Biochemist: The target is a stress-response A/B barrel domain-containing protein from Schizophyllaceae, possibly just one domain of it.

Target sequence: MPVAHIITFKLKEDVDLPAARKLFERVYEFKEICKKPDGTTYVKAIRGGKQVTEGLLGQLAKGWEYAFLFAFEFTTDLEYFLLKDPEHQKFAADFRPLLADAIALTFEDRAFE

Starting 73-residue minibinder: SYVERVANSSFSRLLVEVVAEDLHEAGKPGDDSEVARKAIQEKVENALGMLKLEDEEIMQELVRRVKEEWAKQ

Predicted complex (target, then binder):
Amino acid sequence: MPVAHIITFKLKEDVDLPAARKLFERVYEFKEICKKPDGTTYVKAIRGGKQVTEGLLGQLAKGWEYAFLFAFEFTTDLEYFLLKDPEHQKFAADFRPLLADAIALTFEDRAFE
Amino acid sequence: SYVERVANSSFSRLLVEVVAEDLHEAGKPGDDSEVARKAIQEKVENALGMLKLEDEEIMQELVRRVKEEWAKQ
Repeated sequence: MPVAHIITFKLKEDVDLPAARKLFERVYEFKEICKKPDGTTYVKAIRGGKQVTEGLLGQLAKGWEYAFLFAFEFTTDLEYFLLKDPEHQKFAADFRPLLADAIALTFEDRAFE
Repeated sequence: SYVERVANSSFSRLLVEVVAEDLHEAGKPGDDSEVARKAIQEKVENALGMLKLEDEEIMQELVRRVKEEWAKQ
């Protein structure tokens, strides 16, 4: 079943934004560098960016500052990405110290029950 | 129970396995000291990467399962 994973987050107040931007650009490399042990790529889509801050769209974000969406063909691919993929684990170790808070949402496409 | 259902999930079982395997590579199964428990909890937190687990009952159950899995390896 196709699955989506959305992480939204806020950065700590003292984070160097140019350094954070370099980390954001590394996320887009996952489509090419994240591979299962058999050498196949498995991250199907990546979208992300800074939350719009002005106007009503900004107010509706309730203080969340960034989001990334990842798409996978199978839930097991998402589980591998989060827990075993060495490129993801290296990225997470670099990024985690910059985070003030994060929320993760995970769902199968069109699953409403 | 709720804690058991969460800990039995596929994601939780994989997390426990990954952390226990990491501990095995670092050495033999440790004792029950508070230092060992704190070290295991830190590894669970690190394995979750950017995700935060704030539920203490779930965390302690995951730590307990890591210790069990580590002892089997």

Where do they meet?

Structural biologist: The binder's second helix lies against target helix residues E79, L82, L83 and K84. Its third helix and the following loop reach target R96 and a hydrophobic patch around target I7, F91, F95 and L99. All structures and binding effects here are model predictions, and experiments might disagree.

Biochemist: Binder F11 rests on target E79, L82 and L83, E45 makes a backbone hydrogen bond with R96, and M50 fills that patch. What do F11L, E45Y and M50F do to binding?

Structural biologist: They weaken predicted binding. The binder shifts, L11 misses target L82, Y45 leans on R96, and F50 moves to L99, A100 and D101. Lost hydrophobic packing may be responsible. The starting design remains our baseline.

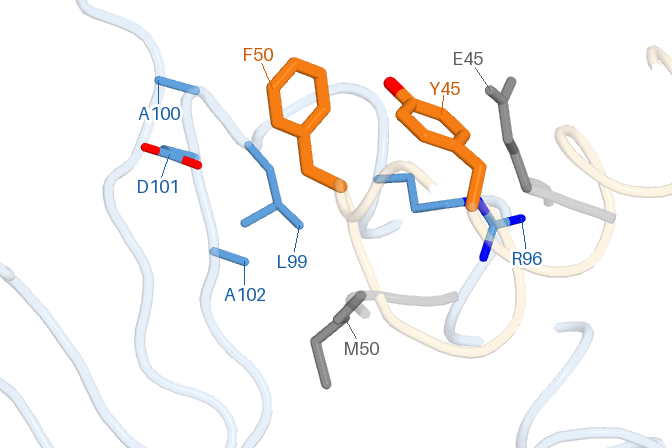
M50F and E45Y near target R96 and L99 to A102, with old side chains gray, new ones orange and target residues blue. The close-ups each come from a single predicted structure, whose polar contacts are dashed; some don't hold up in repeat predictions, and the text doesn't count them.

Biochemist: Does it bind better with E25K, E45D and E68A? Of those, only E45 touches the target, at R96.

Structural biologist: Yes, better in the prediction, so this becomes the baseline. None of the new residues holds a steady contact, leaving the gain unexplained.

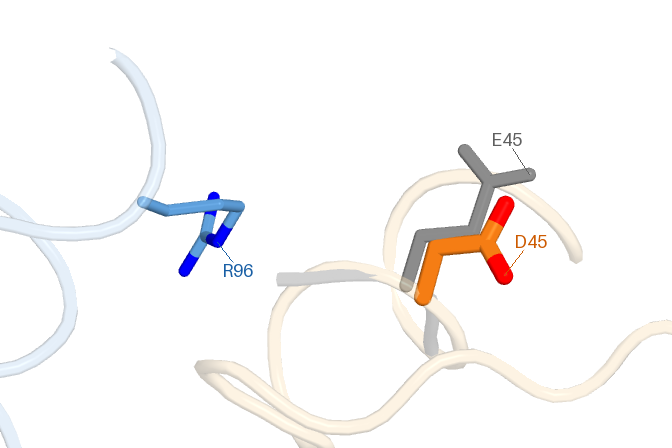
E45D beside target R96.

Biochemist: What's the likely effect of F11N, V18Y and G49D? F11 covers target E79, L82 and L83, V18 meets K84, and G49 has a backbone hydrogen bond with R96.

Structural biologist: Likely a large loss, with no reliable binding arrangement. Asparagine may suit the leucines poorly, though tyrosine's bulk or the loss of a flexible glycine could also matter.

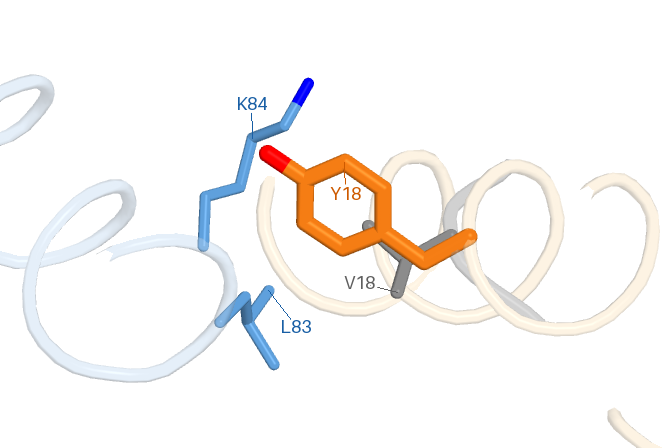
V18Y near target L83 and K84, overlaid on the baseline pose.

Biochemist: A47 just grazes target L82 and L83. Would A47S tighten or loosen the grip?

Structural biologist: Loosen it, the model says. Serine hydrogen-bonds to the backbone of L82, but the binder shifts, N46 loses its bond to target R96, and M50 leaves target I7 and F91. The new contacts apparently don't compensate.

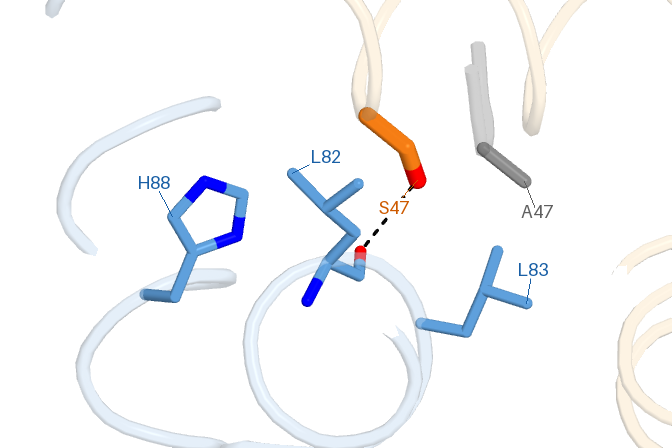
A47S beside target L82, L83 and H88.

Biochemist: L14 sits against target E79 and L83, L15 against L83, and A47 at their fringe. What do L14I, L15S and A47K do?

Structural biologist: They sharply weaken predicted binding, and the model cannot place the binder confidently. Disturbing the nonpolar cover around target L83 is a plausible cause.

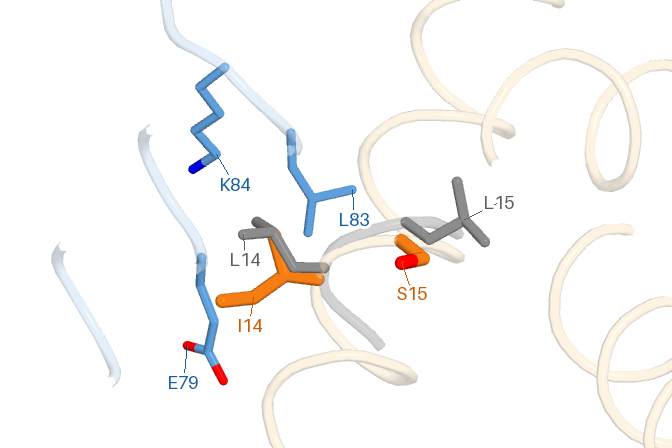
L14I and L15S near target E79, L83 and K84.

Biochemist: Is binding better with L15T, G49A and L51D? L15 contacts target L83, G49 bonds to R96, and L51 brushes I7, L82 and A104.

Structural biologist: No, it is predicted to be worse. T15 hardly reaches L83, A49 loses the hydrogen bond, and D51 has no steady partner. The pose shifts and M50 leaves target I7, F91 and F95, so thinner packing may explain it.

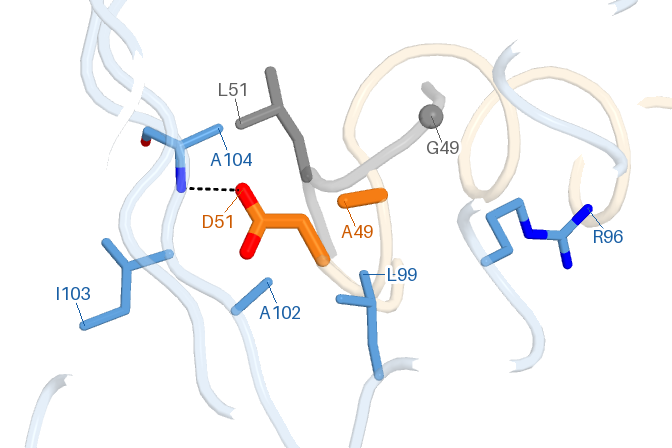
G49A and L51D near target R96, L99 and A102 to A104.

Biochemist: What's the likely effect of F11E and M50Y? F11 lies on target E79, L82 and L83, and M50 in the hydrophobic patch.

Structural biologist: Likely a steep loss, with no trustworthy pose. Glutamate would put negative charge beside target E79, and tyrosine may fit poorly where flexible methionine sat.

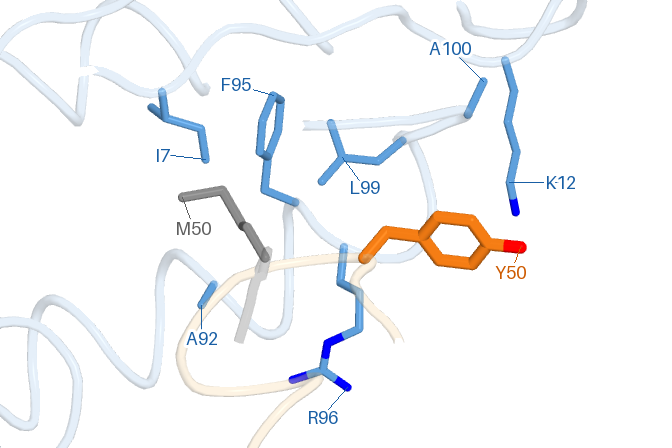
M50Y among target I7, F95, R96 and L99, overlaid on the baseline pose.

Biochemist: S10 hydrogen-bonds to target E79, and M50 occupies the same patch. Would S10M with M50F tighten or loosen the grip?

Structural biologist: Loosen it greatly, by prediction, leaving the placement uncertain. Methionine lacks serine's hydroxyl, and phenylalanine is stiffer than methionine. Either could contribute.

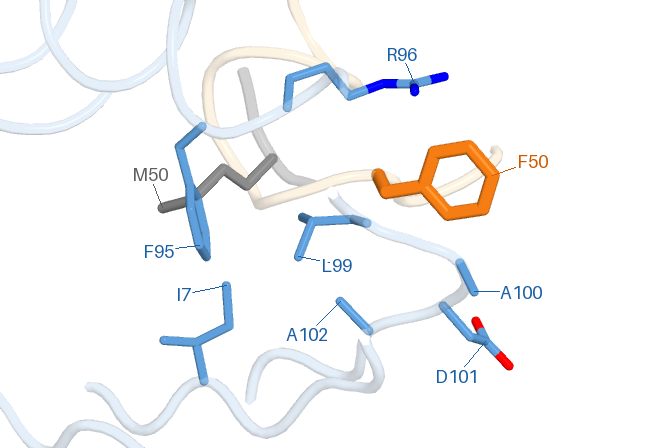
M50F near target I7, F95, R96 and L99.

Biochemist: L51 makes only glancing contact with target I7, L82 and A104. What does L51S do?

Structural biologist: It strengthens predicted binding and joins the baseline. Serine has no steady contact, but the binder shifts: L14 gains target K84, K43 gains L83, and D45 gains R96. Meanwhile N46 loses its bond to R96, and M50 leaves target I7 and F91. A small polar residue may let the loop settle differently. Since M50 also withdrew in weaker variants, that movement alone cannot explain their losses.

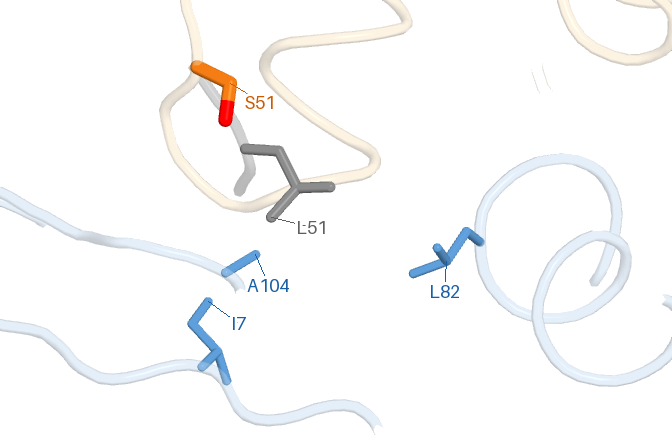
L51S near target I7, L82 and A104.

Biochemist: F11, L14 and L15 surround target L83, with F11 and L14 also on E79. Is binding better with F11H, L14E and L15V?

Structural biologist: No, far worse in the model, which finds no convincing pose. Polar groups and a shorter side chain probably spoil the hydrophobic cluster.

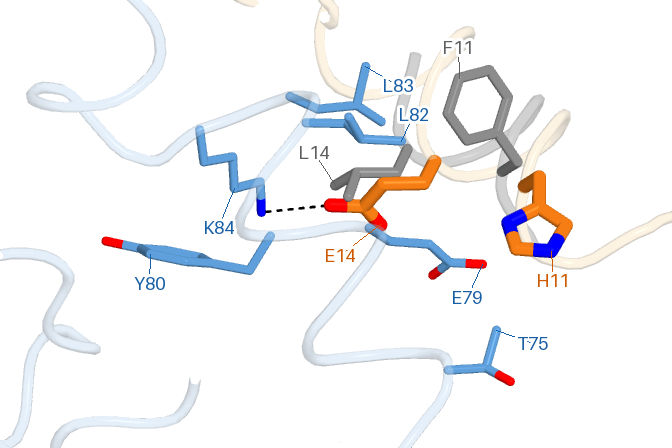
F11H and L14E near target E79, L82, L83 and K84.

Biochemist: Neither H24 nor V44 steadily touches the target. What's the likely effect of H24Y and V44I?

Structural biologist: Likely a gain, and both enter the baseline. They still make no steady contact, but binder E42 forms a salt bridge with target R96, and N46 regains its hydrogen bond there. The effect may come indirectly, through the binder's own packing.

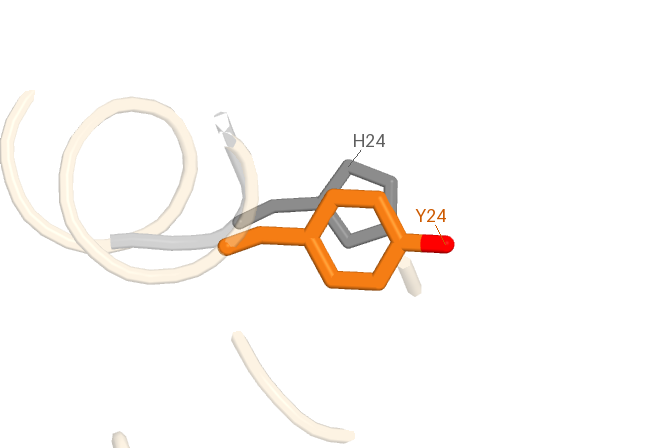
H24Y, with no target residue close enough to show.

Biochemist: L15 rests on target L83. Would L15F tighten or loosen the grip?

Structural biologist: Loosen it considerably, in the prediction. The ring still meets L83, but L14 loses target K84, and E42 and N46 lose their bonds to R96. The extra bulk may disturb how the helices sit.

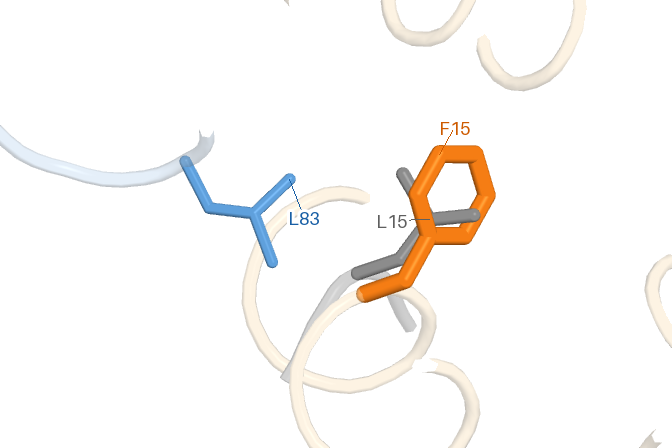
L15F against target L83.

Biochemist: N46 bonds to target R96, A47 touches L82, and M50 now lies on L99, A100 and D101. What do N46T, A47V and M50F do?

Structural biologist: They greatly weaken predicted binding. T46 meets target A92 instead, and E42's salt bridge goes. V47 and F50 touch more target residues than their predecessors, but perhaps fit less well.

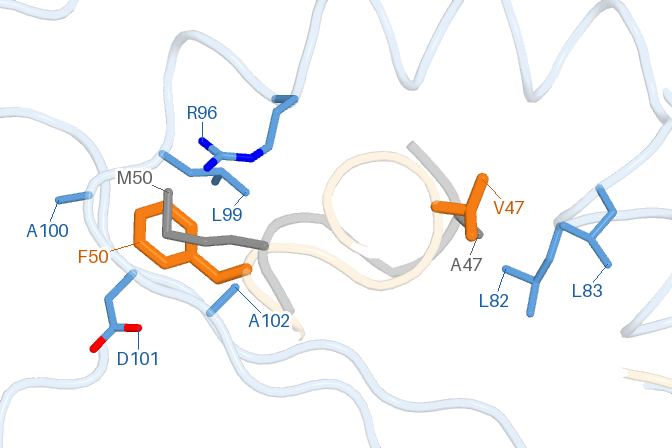
A47V and M50F near target L82, L83, R96 and L99 to A102.

Biochemist: R5 and E17 have no steady target partners. Is binding better with R5K and E17K?

Structural biologist: No, the prediction is about the same, so the baseline stays. Neither lysine engages the target. L14's contact with target K84 and the bonds from E42 and N46 to R96 disappear, suggesting they are dispensable.

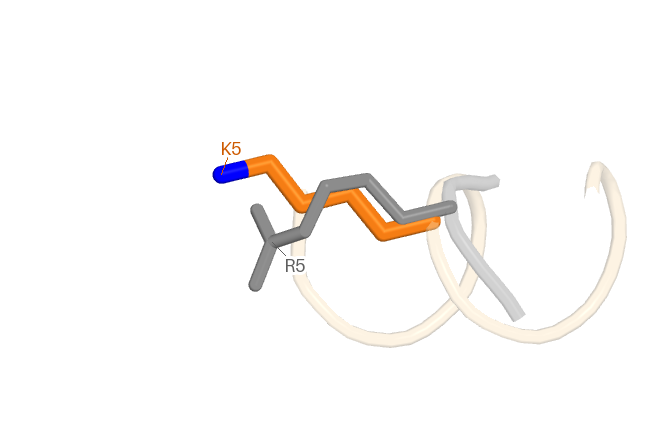
R5K, with no target residue nearby.

Biochemist: What's the likely effect of R13K with E17K, both at positions without steady contacts?

Structural biologist: Likely no real change. Both lysines stay free of the target, and the same bonds to R96 vanish without apparent cost.

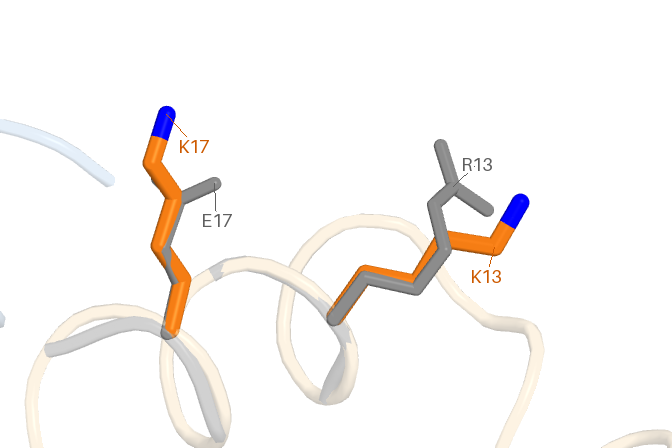
R13K and E17K, with no target residue in range.

Biochemist: Would V6I with R13K tighten or loosen the grip? V6 has no steady contact either.

Structural biologist: Neither, likely. These conservative substitutions stay off the interface. M50 picks up target R96 as E42 and N46 lose their bonds to it.

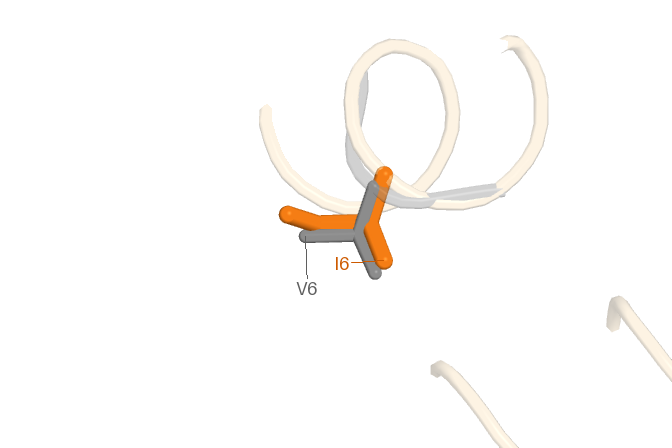
V6I, away from the target's residues.

Biochemist: F11 spans target E79, L82 and L83, and M50 spans L99 to D101. What do F11L and M50F do as a pair?

Structural biologist: They weaken predicted binding severely. L11 again misses target L82, F50 trades L99 for R96 and A102, and binder L48 moves from A104 to L82. Both original shapes may matter, but the pair cannot separate them.

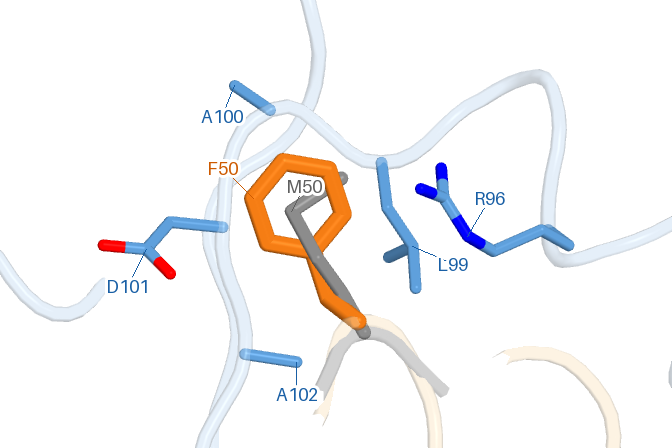
M50F near target R96 and L99 to A102.

Biochemist: Is binding better with R5K alone, where the arginine has no steady contact?

Structural biologist: No, the prediction is far worse. Lysine makes no contact either, and only M50's packing against target L99 is lost. That hardly explains it, especially as R5K was neutral alongside E17K, so I would be cautious about generalizing.

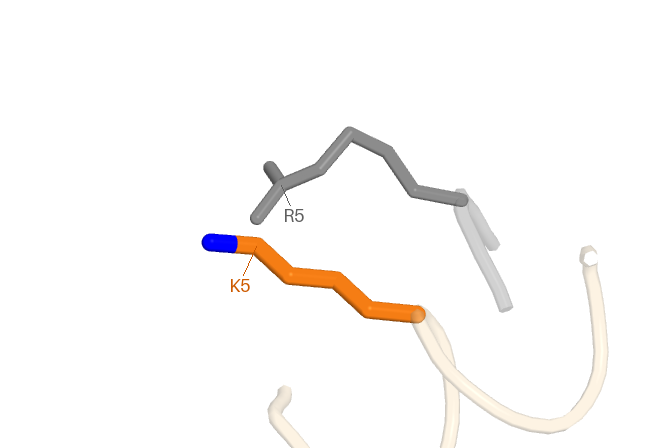
R5K, with no target residue close enough to show.

Biochemist: N46 bonds to target R96, and M50 lies along L99 to D101. What's the likely effect of N46Q and M50W?

Structural biologist: Likely a large loss. Tryptophan reaches target I7, F9, F68, F70, F91 and F95 and hydrogen-bonds to H88. But the binder shifts, Q46 has no steady partner, K43 leaves target L83, and binder E54 approaches the like-charged target D101. Filling the pocket may come at the expense of the surrounding fit.

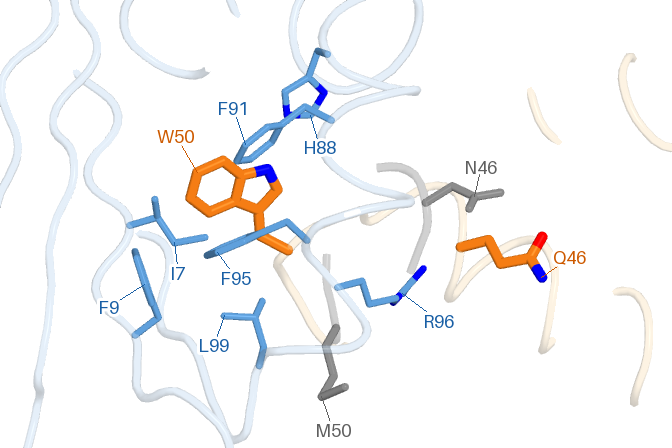
N46Q and M50W near target I7, F9, H88, F91, F95 and R96.

Biochemist: Which design comes out best overall?

Structural biologist: The one carrying H24Y, E25K, V44I, E45D, L51S and E68A. Its modelled interface is confident, and its predicted binding is far better than the starting design's.

Its sequence: SYVERVANSSFSRLLVEVVAEDLYKAGKPGDDSEVARKAIQEKIDNALGMSKLEDEEIMQELVRRVKAEWAKQ

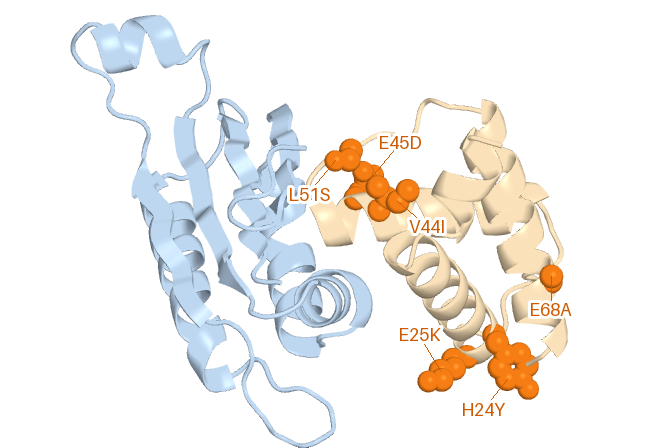
The final complex, with the target pale blue, the binder pale orange and side chains that differ from the start as orange spheres.

Biochemist: So what does this target want?

Structural biologist: The predictions favor a hydrophobic cluster of binder F11, L14 and L15 around target L83, flanked by S10's hydroxyl at E79 and V18 at K84. They also favor a small nonpolar A47 against target L82, L48 against A104, flexible M50 along L99 to D101, and serine over leucine at 51. Acidic or polar E42, D45 and N46 suit target R96, though the bonds from E42 and N46 seem optional.

Avoid phenylalanine at 15 and serine at 47, each unfavorable alone, and be wary of R5K. Polar replacements in the cluster and aromatics at 50 also fare poorly in the predictions, although they always come with other substitutions.